The starting design is a 74-residue minibinder, modelled with its first two helices lying against an AlpA family phage regulatory protein from Alphaproteobacteria. Structures and binding outcomes here are computational predictions, and none has been measured.

Target sequence: MTQQTPITETAVLSDILNELRLQNSQRSDLWDSGDIAHFFKMSKSHVYGRILCKKDFPRPVVIPTTETGGAKRWYAKEVKDWVKKFRKVA

Starting binder sequence: SSKLKYYYKIAEKYMEQGDPNAGYTLYYFEEFLEKKEELGPNDPETKKLLEKFAKYMNKLLKHNYYYYILSLLN

Computed backbone of the complex, before any changes:
């Protein structure tokens, strides 16, 4: 079922889509704990207890997005660079 | 509550020092907050996550706070 969207609603939808696109681009450059878990193929709980707690693991940026605390984000490049030090050499 | 936030900040300080129990503590608290907002404080899933947080917080702080932490849910 399709409906023709009025011009005003089309402009609002376009703004919403742009906002979601910007959020996706920001998300791909900055990772949350779920992205890190996906990258390591680990559960989120084990990422917290085994990876994020390591003293040499990159420190997150904290974005104050909520009253109860902030959103933690990691630069994907820093996480990938951290992993390179564990590459075995022959 | 402000007392739960206090325990969370303690866990964050231990996390910066590399304590694995702090990592699990922070995980379960963040999951608890998400489920509390989604399902409410009285939902069994929300309560289970707080119990997990209390368990790991006690490991971090030597067992003395389990039942006290559970009482803070209100």
């Amino acid at each position: 079922m399709t409906q023709q969207t009025p011009i005003t609603e089309t402009a609002v939808l376009s703004d919403i889509l742009n906002e979601l696109r910007l959020q996706n681009s920001q998300r791909s450059d900055l990772w949350d704990s779920g992205d890190i878990a996906h990258f390591f193929k680990m559960s989120k709980s084990h990422v917290y207890g085994r990876i994020l707690c390591k003293k040499d693991f990159p420190r997150p940026v904290v974005i104050p997005t909520t009253e109860t605390g902030g959103a933690k984000r990691w630069y994907a490049k820093e996480v990938k660079d951290w992993v390179k030090k564990f590459r075995k050499v022959a | 509550s402000s007392k739960l936030k206090y325990y969370y900040k303690i866990a964050e300080k231990y996390m910066e020092q590399g304590d694995p129990n702090a990592g699990y503590t922070l995980y379960y608290f963040e999951e608890f907050l998400e489920k509390k907002e989604e399902l409410g404080p009285n939902d069994p899933e929300t309560k289970k996550l707080l119990e997990k947080f209390a368990k790991y917080m006690n490991k971090l702080l030597k067992h003395n706070y389990y039942y006290y932490i559970l009482s803070l849910l209100n």

From binder helix 1, Glu12 forms a salt bridge with Lys72 on a target strand, and Met15 rests against target Leu52 and Cys53. From helix 2, Tyr24 covers target Ser45, His46 and Gly49, with hydrogen bonds to His46 and Arg50. Binder Leu26 leans on target Tyr48, while binder Tyr27 lies across target Lys44, Ser45 and Tyr48. Binder Glu30 both rests against and hydrogen-bonds to that target tyrosine and also pairs with Lys72. Binder Glu31 forms a salt bridge with target Lys44.

Every substitution is in the binder, and each design is built from and compared with the incumbent, the best design so far.

With p.Leu60Val, predicted affinity falls. This helix 3 position has no consistent contact with the target as either leucine or valine, so the contacts do not explain the loss. The shorter, beta-branched valine may support the binder's own fold less well. Leucine stays.

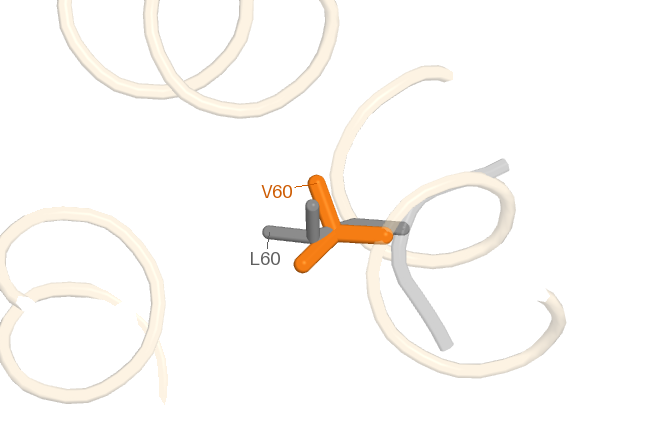
The p.Leu60Val site, with no target residue near enough to draw; close-ups show the old side chain in gray, the new in orange and target residues in blue. The close-ups each come from a single predicted structure, whose polar contacts are dashed; the text follows the consensus of the predictions, so the two can differ.

The p.Asn64Glu design scores below the incumbent. The substitution adds a negative charge to a binder loop, but neither side chain engages the target, and the contacts offer no reason for the decline. Asparagine is retained.

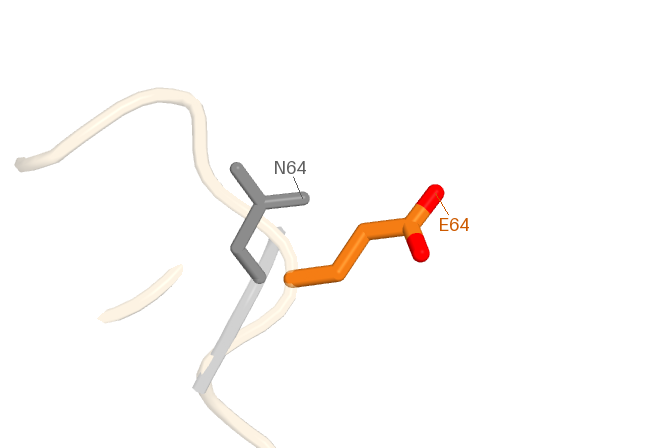
The p.Asn64Glu site, with no target residue close enough to show.

Combining p.Lys5Gln and p.Leu26Lys makes the modelled interface deteriorate sharply. In helix 1, Lys5 only grazes target Glu67, and glutamine makes no lasting contact. In helix 2, a leucine against the ring of target Tyr48 gives way to a positive charge near target Lys72. The salt bridge from binder Glu31 to target Lys44 also disappears. Repulsion and lost hydrophobic contact at position 26 are plausible causes, although the two substitutions are not separated. Neither is kept.

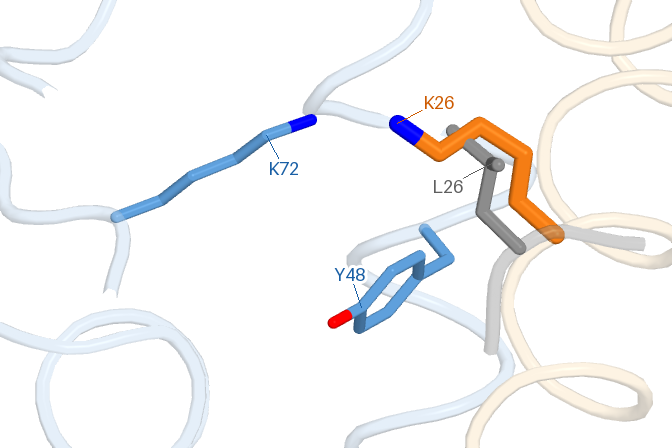
The p.Leu26Lys substitution beside target Tyr48 and Lys72.

Predicted affinity is lower with p.Gln17Val. Both side chains merely brush target Lys55 from helix 1, so the contacts say little about why. Valine's weaker preference for helices could contribute. Gln17 remains.

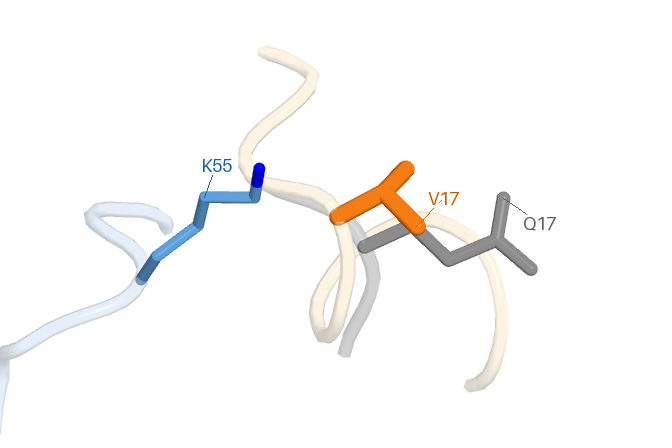
The p.Gln17Val substitution near target Lys55.

For p.Leu26Val, the predicted effect is positive. Valine keeps leucine's hydrophobic contact with target Tyr48 while being one carbon smaller. The partner is unchanged, so the gain may come from fit: a compact side chain could let helix 2 settle more comfortably against the ring. This design becomes the incumbent.

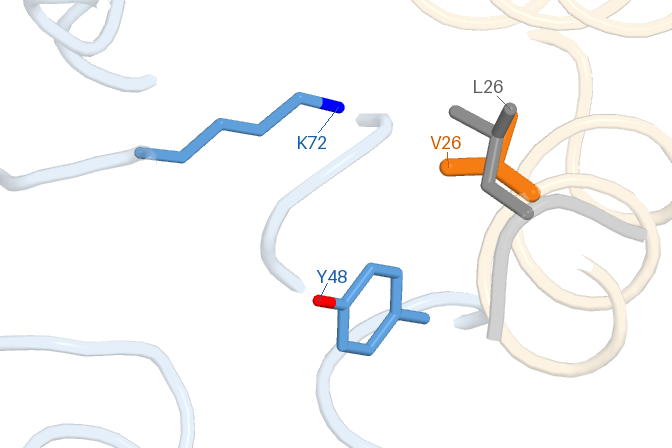
The p.Leu26Val substitution with target Tyr48 and Lys72.

Predicted affinity falls with p.Val26Ile. Isoleucine is beta-branched like valine and still meets target Tyr48, but it restores the extra carbon. Since both leucine and isoleucine score below valine, space here seems limited. Val26 stays.

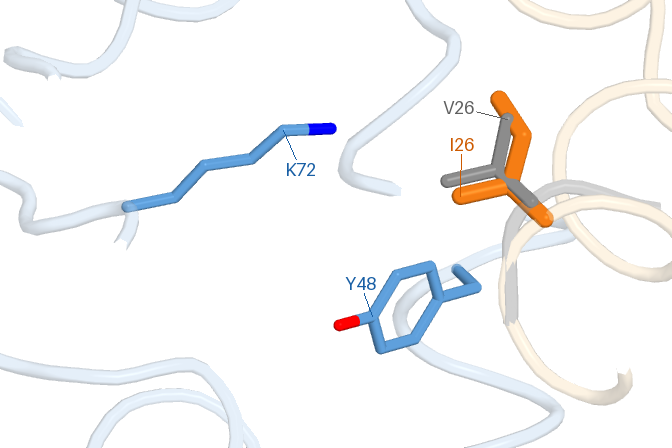
The p.Val26Ile substitution with target Tyr48 and Lys72.

The p.Glu31Lys design scores far below the incumbent. Glutamate in helix 2 forms a salt bridge with target Lys44, whereas the lysine variant cannot be placed on the target with confidence. Reversing the charge presumably turns attraction into repulsion, suggesting that this pairing helps hold the binder in position. Glutamate is retained.

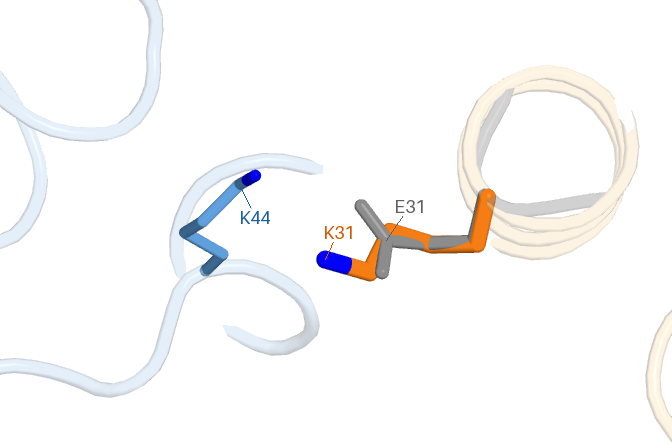
The p.Glu31Lys variant laid onto the incumbent's pose, beside target Lys44.

Together, p.Lys5Val and p.Thr25Ala raise predicted affinity. Lys5 has only a marginal contact with Thr68 in a target loop, while valine sits against it, a reasonable match for threonine's methyl group. Binder Lys9 also gains a hydrogen bond to the Thr68 backbone. Position 25 makes no regular target contact before or after, though alanine may stabilize helix 2. Either substitution could account for the gain, and both enter the new incumbent.

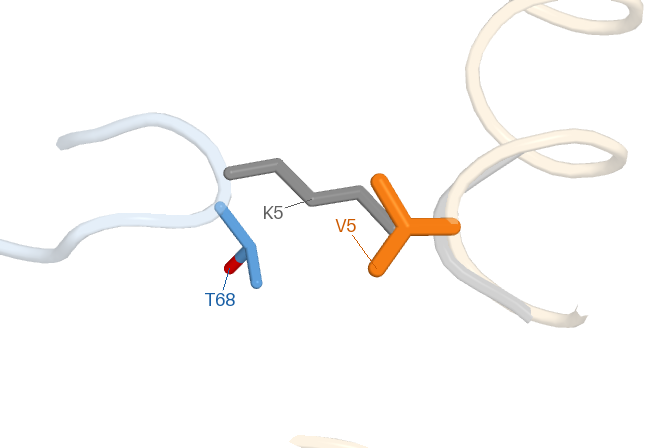
The p.Lys5Val substitution beside target Thr68.

Predicted affinity is essentially unchanged by p.Pro41Lys. Neither proline nor lysine in this binder loop holds a contact with the target. Elsewhere, binder Leu33 comes to rest against target Thr68, without evident benefit. The incumbent stands.

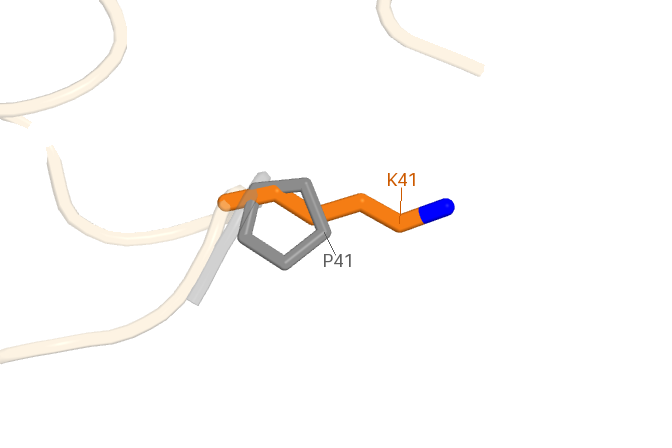
The p.Pro41Lys site, with no target residue within drawing range.

The predicted effect of p.Lys9Arg is neutral. Lysine hydrogen-bonds to the backbone of target Thr68, and arginine to that of neighboring Glu67. Both are long, positively charged donors, and the target loop appears to accept either. Lys9 is kept.

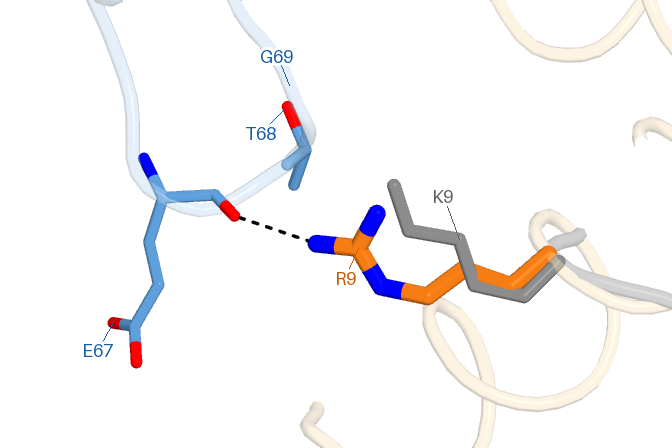
The p.Lys9Arg substitution with target Glu67, Thr68 and Gly69.

A design carrying p.Lys9Arg and p.Tyr27Phe scores about level with the incumbent. Arginine again moves the backbone hydrogen bond from target Thr68 to Glu67. Phenylalanine preserves tyrosine's contacts with target Lys44, Ser45 and Tyr48, and binder Leu33 settles against target Thr68. These conservative changes seem to offer equivalent chemistry, and neither is adopted.

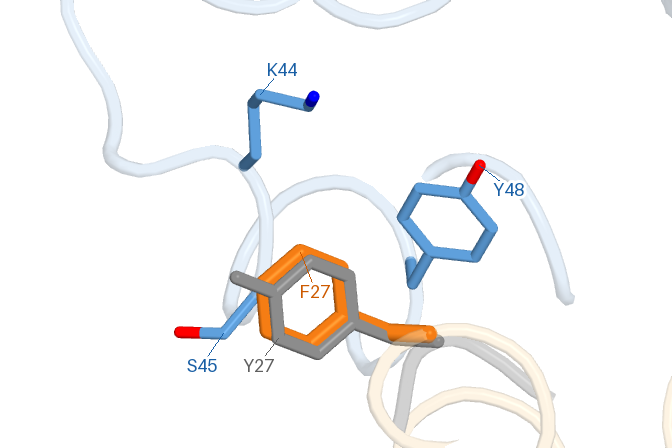
The p.Tyr27Phe substitution with target Lys44, Ser45 and Tyr48.

Pairing p.Gln17Glu with p.His63Lys leaves the modelled interface about as good as before. Glutamate might be expected to attract target Lys55, but like glutamine it only skims that residue and forms no salt bridge. Binder loop position 63 stays clear of the target with either side chain. The incumbent is unchanged.

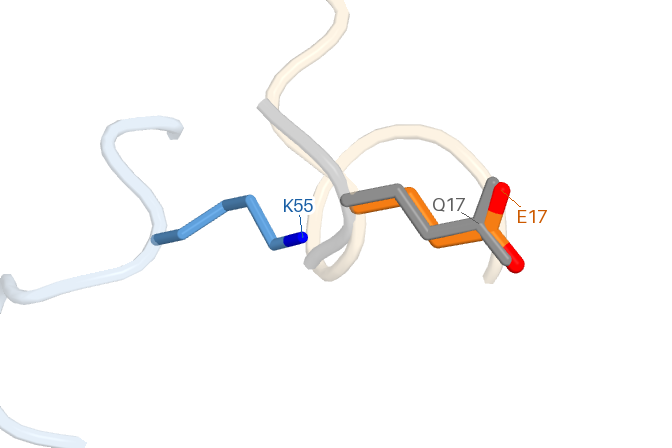
The p.Gln17Glu substitution near target Lys55.

With p.Asp19Phe and p.Val26Thr, predicted affinity falls steeply. Binder loop position 19 makes only glancing contact with target Cys53, whether aspartate or phenylalanine. Threonine keeps valine's shape and its contact with target Tyr48, but swaps a methyl for a hydroxyl. A polar group may be costly there, or the bulky phenylalanine may disturb the binder loop; this design cannot distinguish the two. Both are discarded.

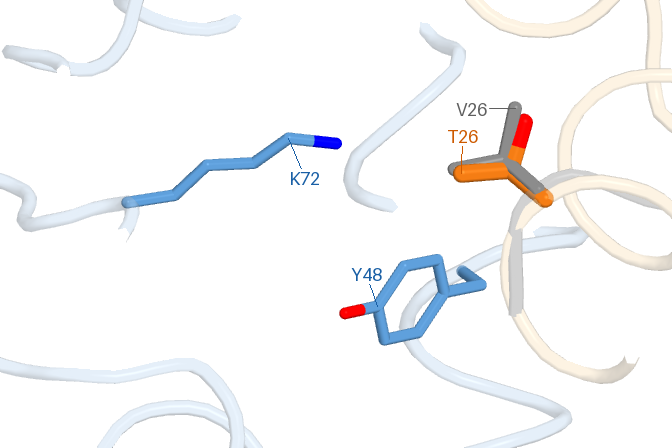
The p.Val26Thr substitution with target Tyr48 and Lys72.

On its own, p.Tyr27Phe makes no appreciable difference to predicted affinity. The ring still lies across target Lys44, Ser45 and Tyr48, which suggests that the tyrosine hydroxyl contributes little. The incumbent keeps Tyr27.

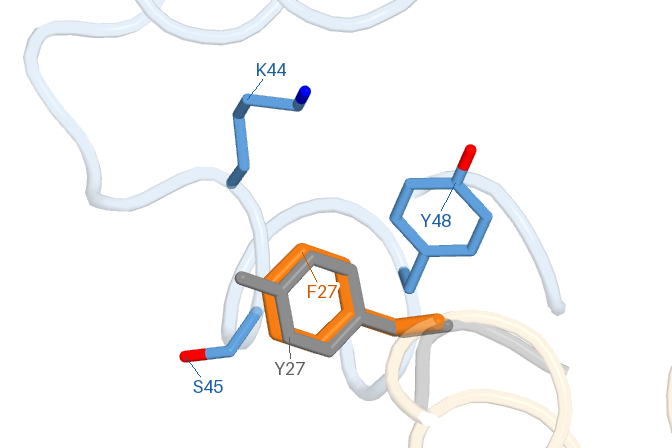
The lone p.Tyr27Phe substitution against target Lys44, Ser45 and Tyr48.

The predicted effect of p.Lys9Ala with p.Gly23Met is strongly negative. In the incumbent, Lys9 bonds to the backbone of target Thr68, and Gly23 in helix 2 just reaches target Tyr48 and Gly49. The variant has no reliable modelled placement. Alanine cannot supply the side-chain hydrogen bond, and methionine may crowd a spot where the helices approach closely. Either could be responsible, and neither is carried forward.

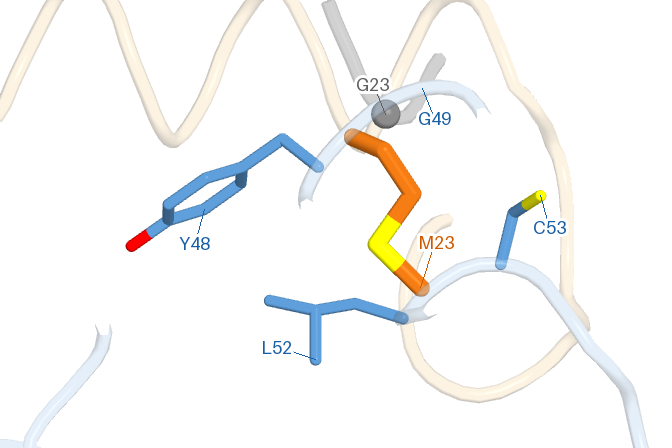
The p.Gly23Met substitution with target Tyr48, Gly49, Leu52 and Cys53.

Predicted affinity holds steady with p.Tyr27Phe and p.Asn58Ser. Phenylalanine again matches tyrosine's contacts with target Lys44, Ser45 and Tyr48, while position 58 in helix 3 has no sustained target contact in either form. Because p.Tyr27Phe alone is neutral, the serine appears tolerated too. Neither is taken up.

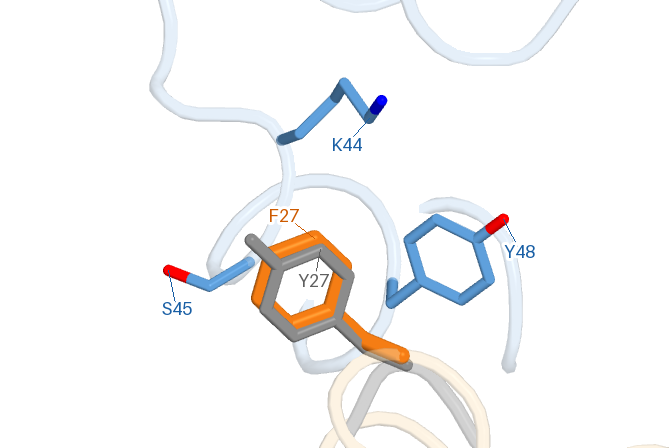
The p.Tyr27Phe substitution in this paired design, with target Lys44, Ser45 and Tyr48.

The combination of p.Lys9Arg and p.Leu33Ala scores much the same as the incumbent. Here arginine retains lysine's hydrogen bond to the backbone of target Thr68. Alanine in helix 2 gives up leucine's faint contact with Thr68, and binder Val5 also loses its contact with that residue. Nonpolar contact with this threonine therefore looks dispensable, at least while the hydrogen bond persists. The incumbent stays.

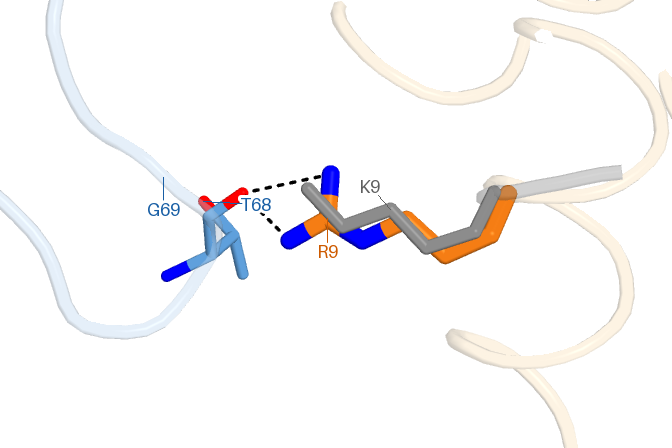
The p.Lys9Arg substitution with target Thr68 and Gly69.

With p.Lys9Thr and p.Tyr24Phe, predicted affinity is much lower. In the incumbent, Lys9 bonds to the backbone of target Thr68, and Tyr24 covers target Ser45, His46 and Gly49 while hydrogen-bonding to His46. The variant's position on the target is too uncertain to assign contacts. Threonine is probably too short to replace lysine, and phenylalanine lacks tyrosine's hydroxyl, so both hydrogen bonds may be lost. Their separate effects are unknown, and both substitutions are dropped.

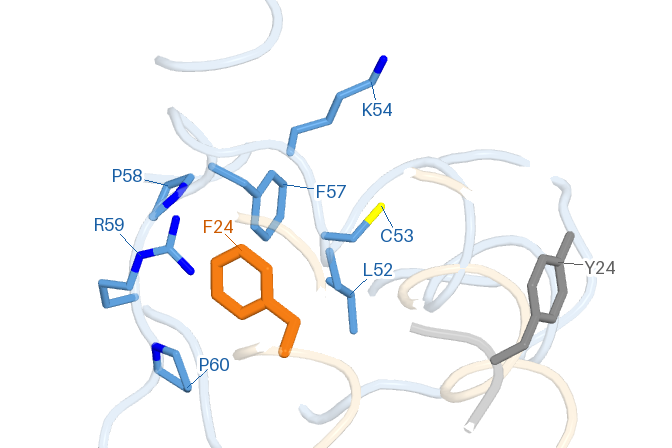
The p.Tyr24Phe variant laid onto the incumbent's pose, with target Leu52, Cys53, Lys54, Phe57, Pro58, Arg59 and Pro60 drawn.

The best design overall carries p.Lys5Val, p.Thr25Ala and p.Leu26Val. Its predicted affinity is far higher than that of the starting design, and its interface is modelled with confidence.

Final binder sequence: SSKLVYYYKIAEKYMEQGDPNAGYAVYYFEEFLEKKEELGPNDPETKKLLEKFAKYMNKLLKHNYYYYILSLLN

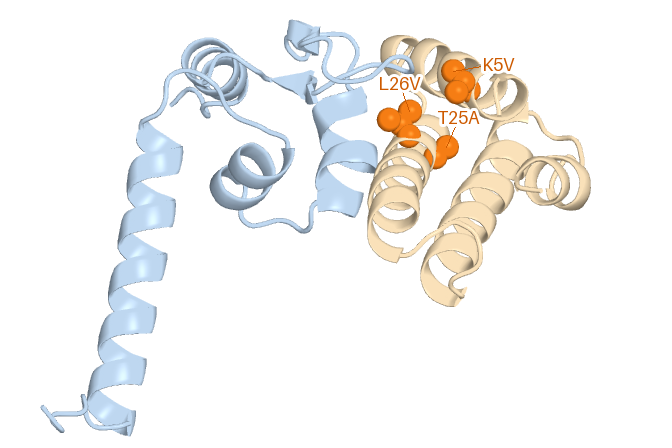
The whole final complex, with the target in pale blue, the binder in pale orange and side chains that differ from the start as orange spheres.

Against this target, the predictions favor a binder that surrounds target Tyr48 with closely fitting side chains and meets the nearby lysines with acids. Binder position 26 does best with small, hydrophobic valine, and position 27 accepts either tyrosine or phenylalanine. Glu31 opposite target Lys44 has the clearest support among the charged residues. Binder Glu12 and Glu30, facing target Lys72, and binder Met15, against target Leu52 and Cys53, are present in both the first and final interfaces but are never varied. At the target's Thr68 loop, the models favor a long donor, lysine or arginine, at binder position 9. Val5 and Ala25 are supported as a pair.

The predictions argue against a positive charge at binder position 31 and against larger side chains at 26. With less certainty, because the evidence comes from paired substitutions, they also disfavor a charged or polar residue at 26, a short one at 9, bulk at 19 or 23, and removal of the Tyr24 hydroxyl near target His46. Binder Gln17, Leu60 and Asn64 have little or no target contact, yet valine at 17 or 60 and glutamate at 64 each lower predicted affinity, so even positions outside the main interface call for care.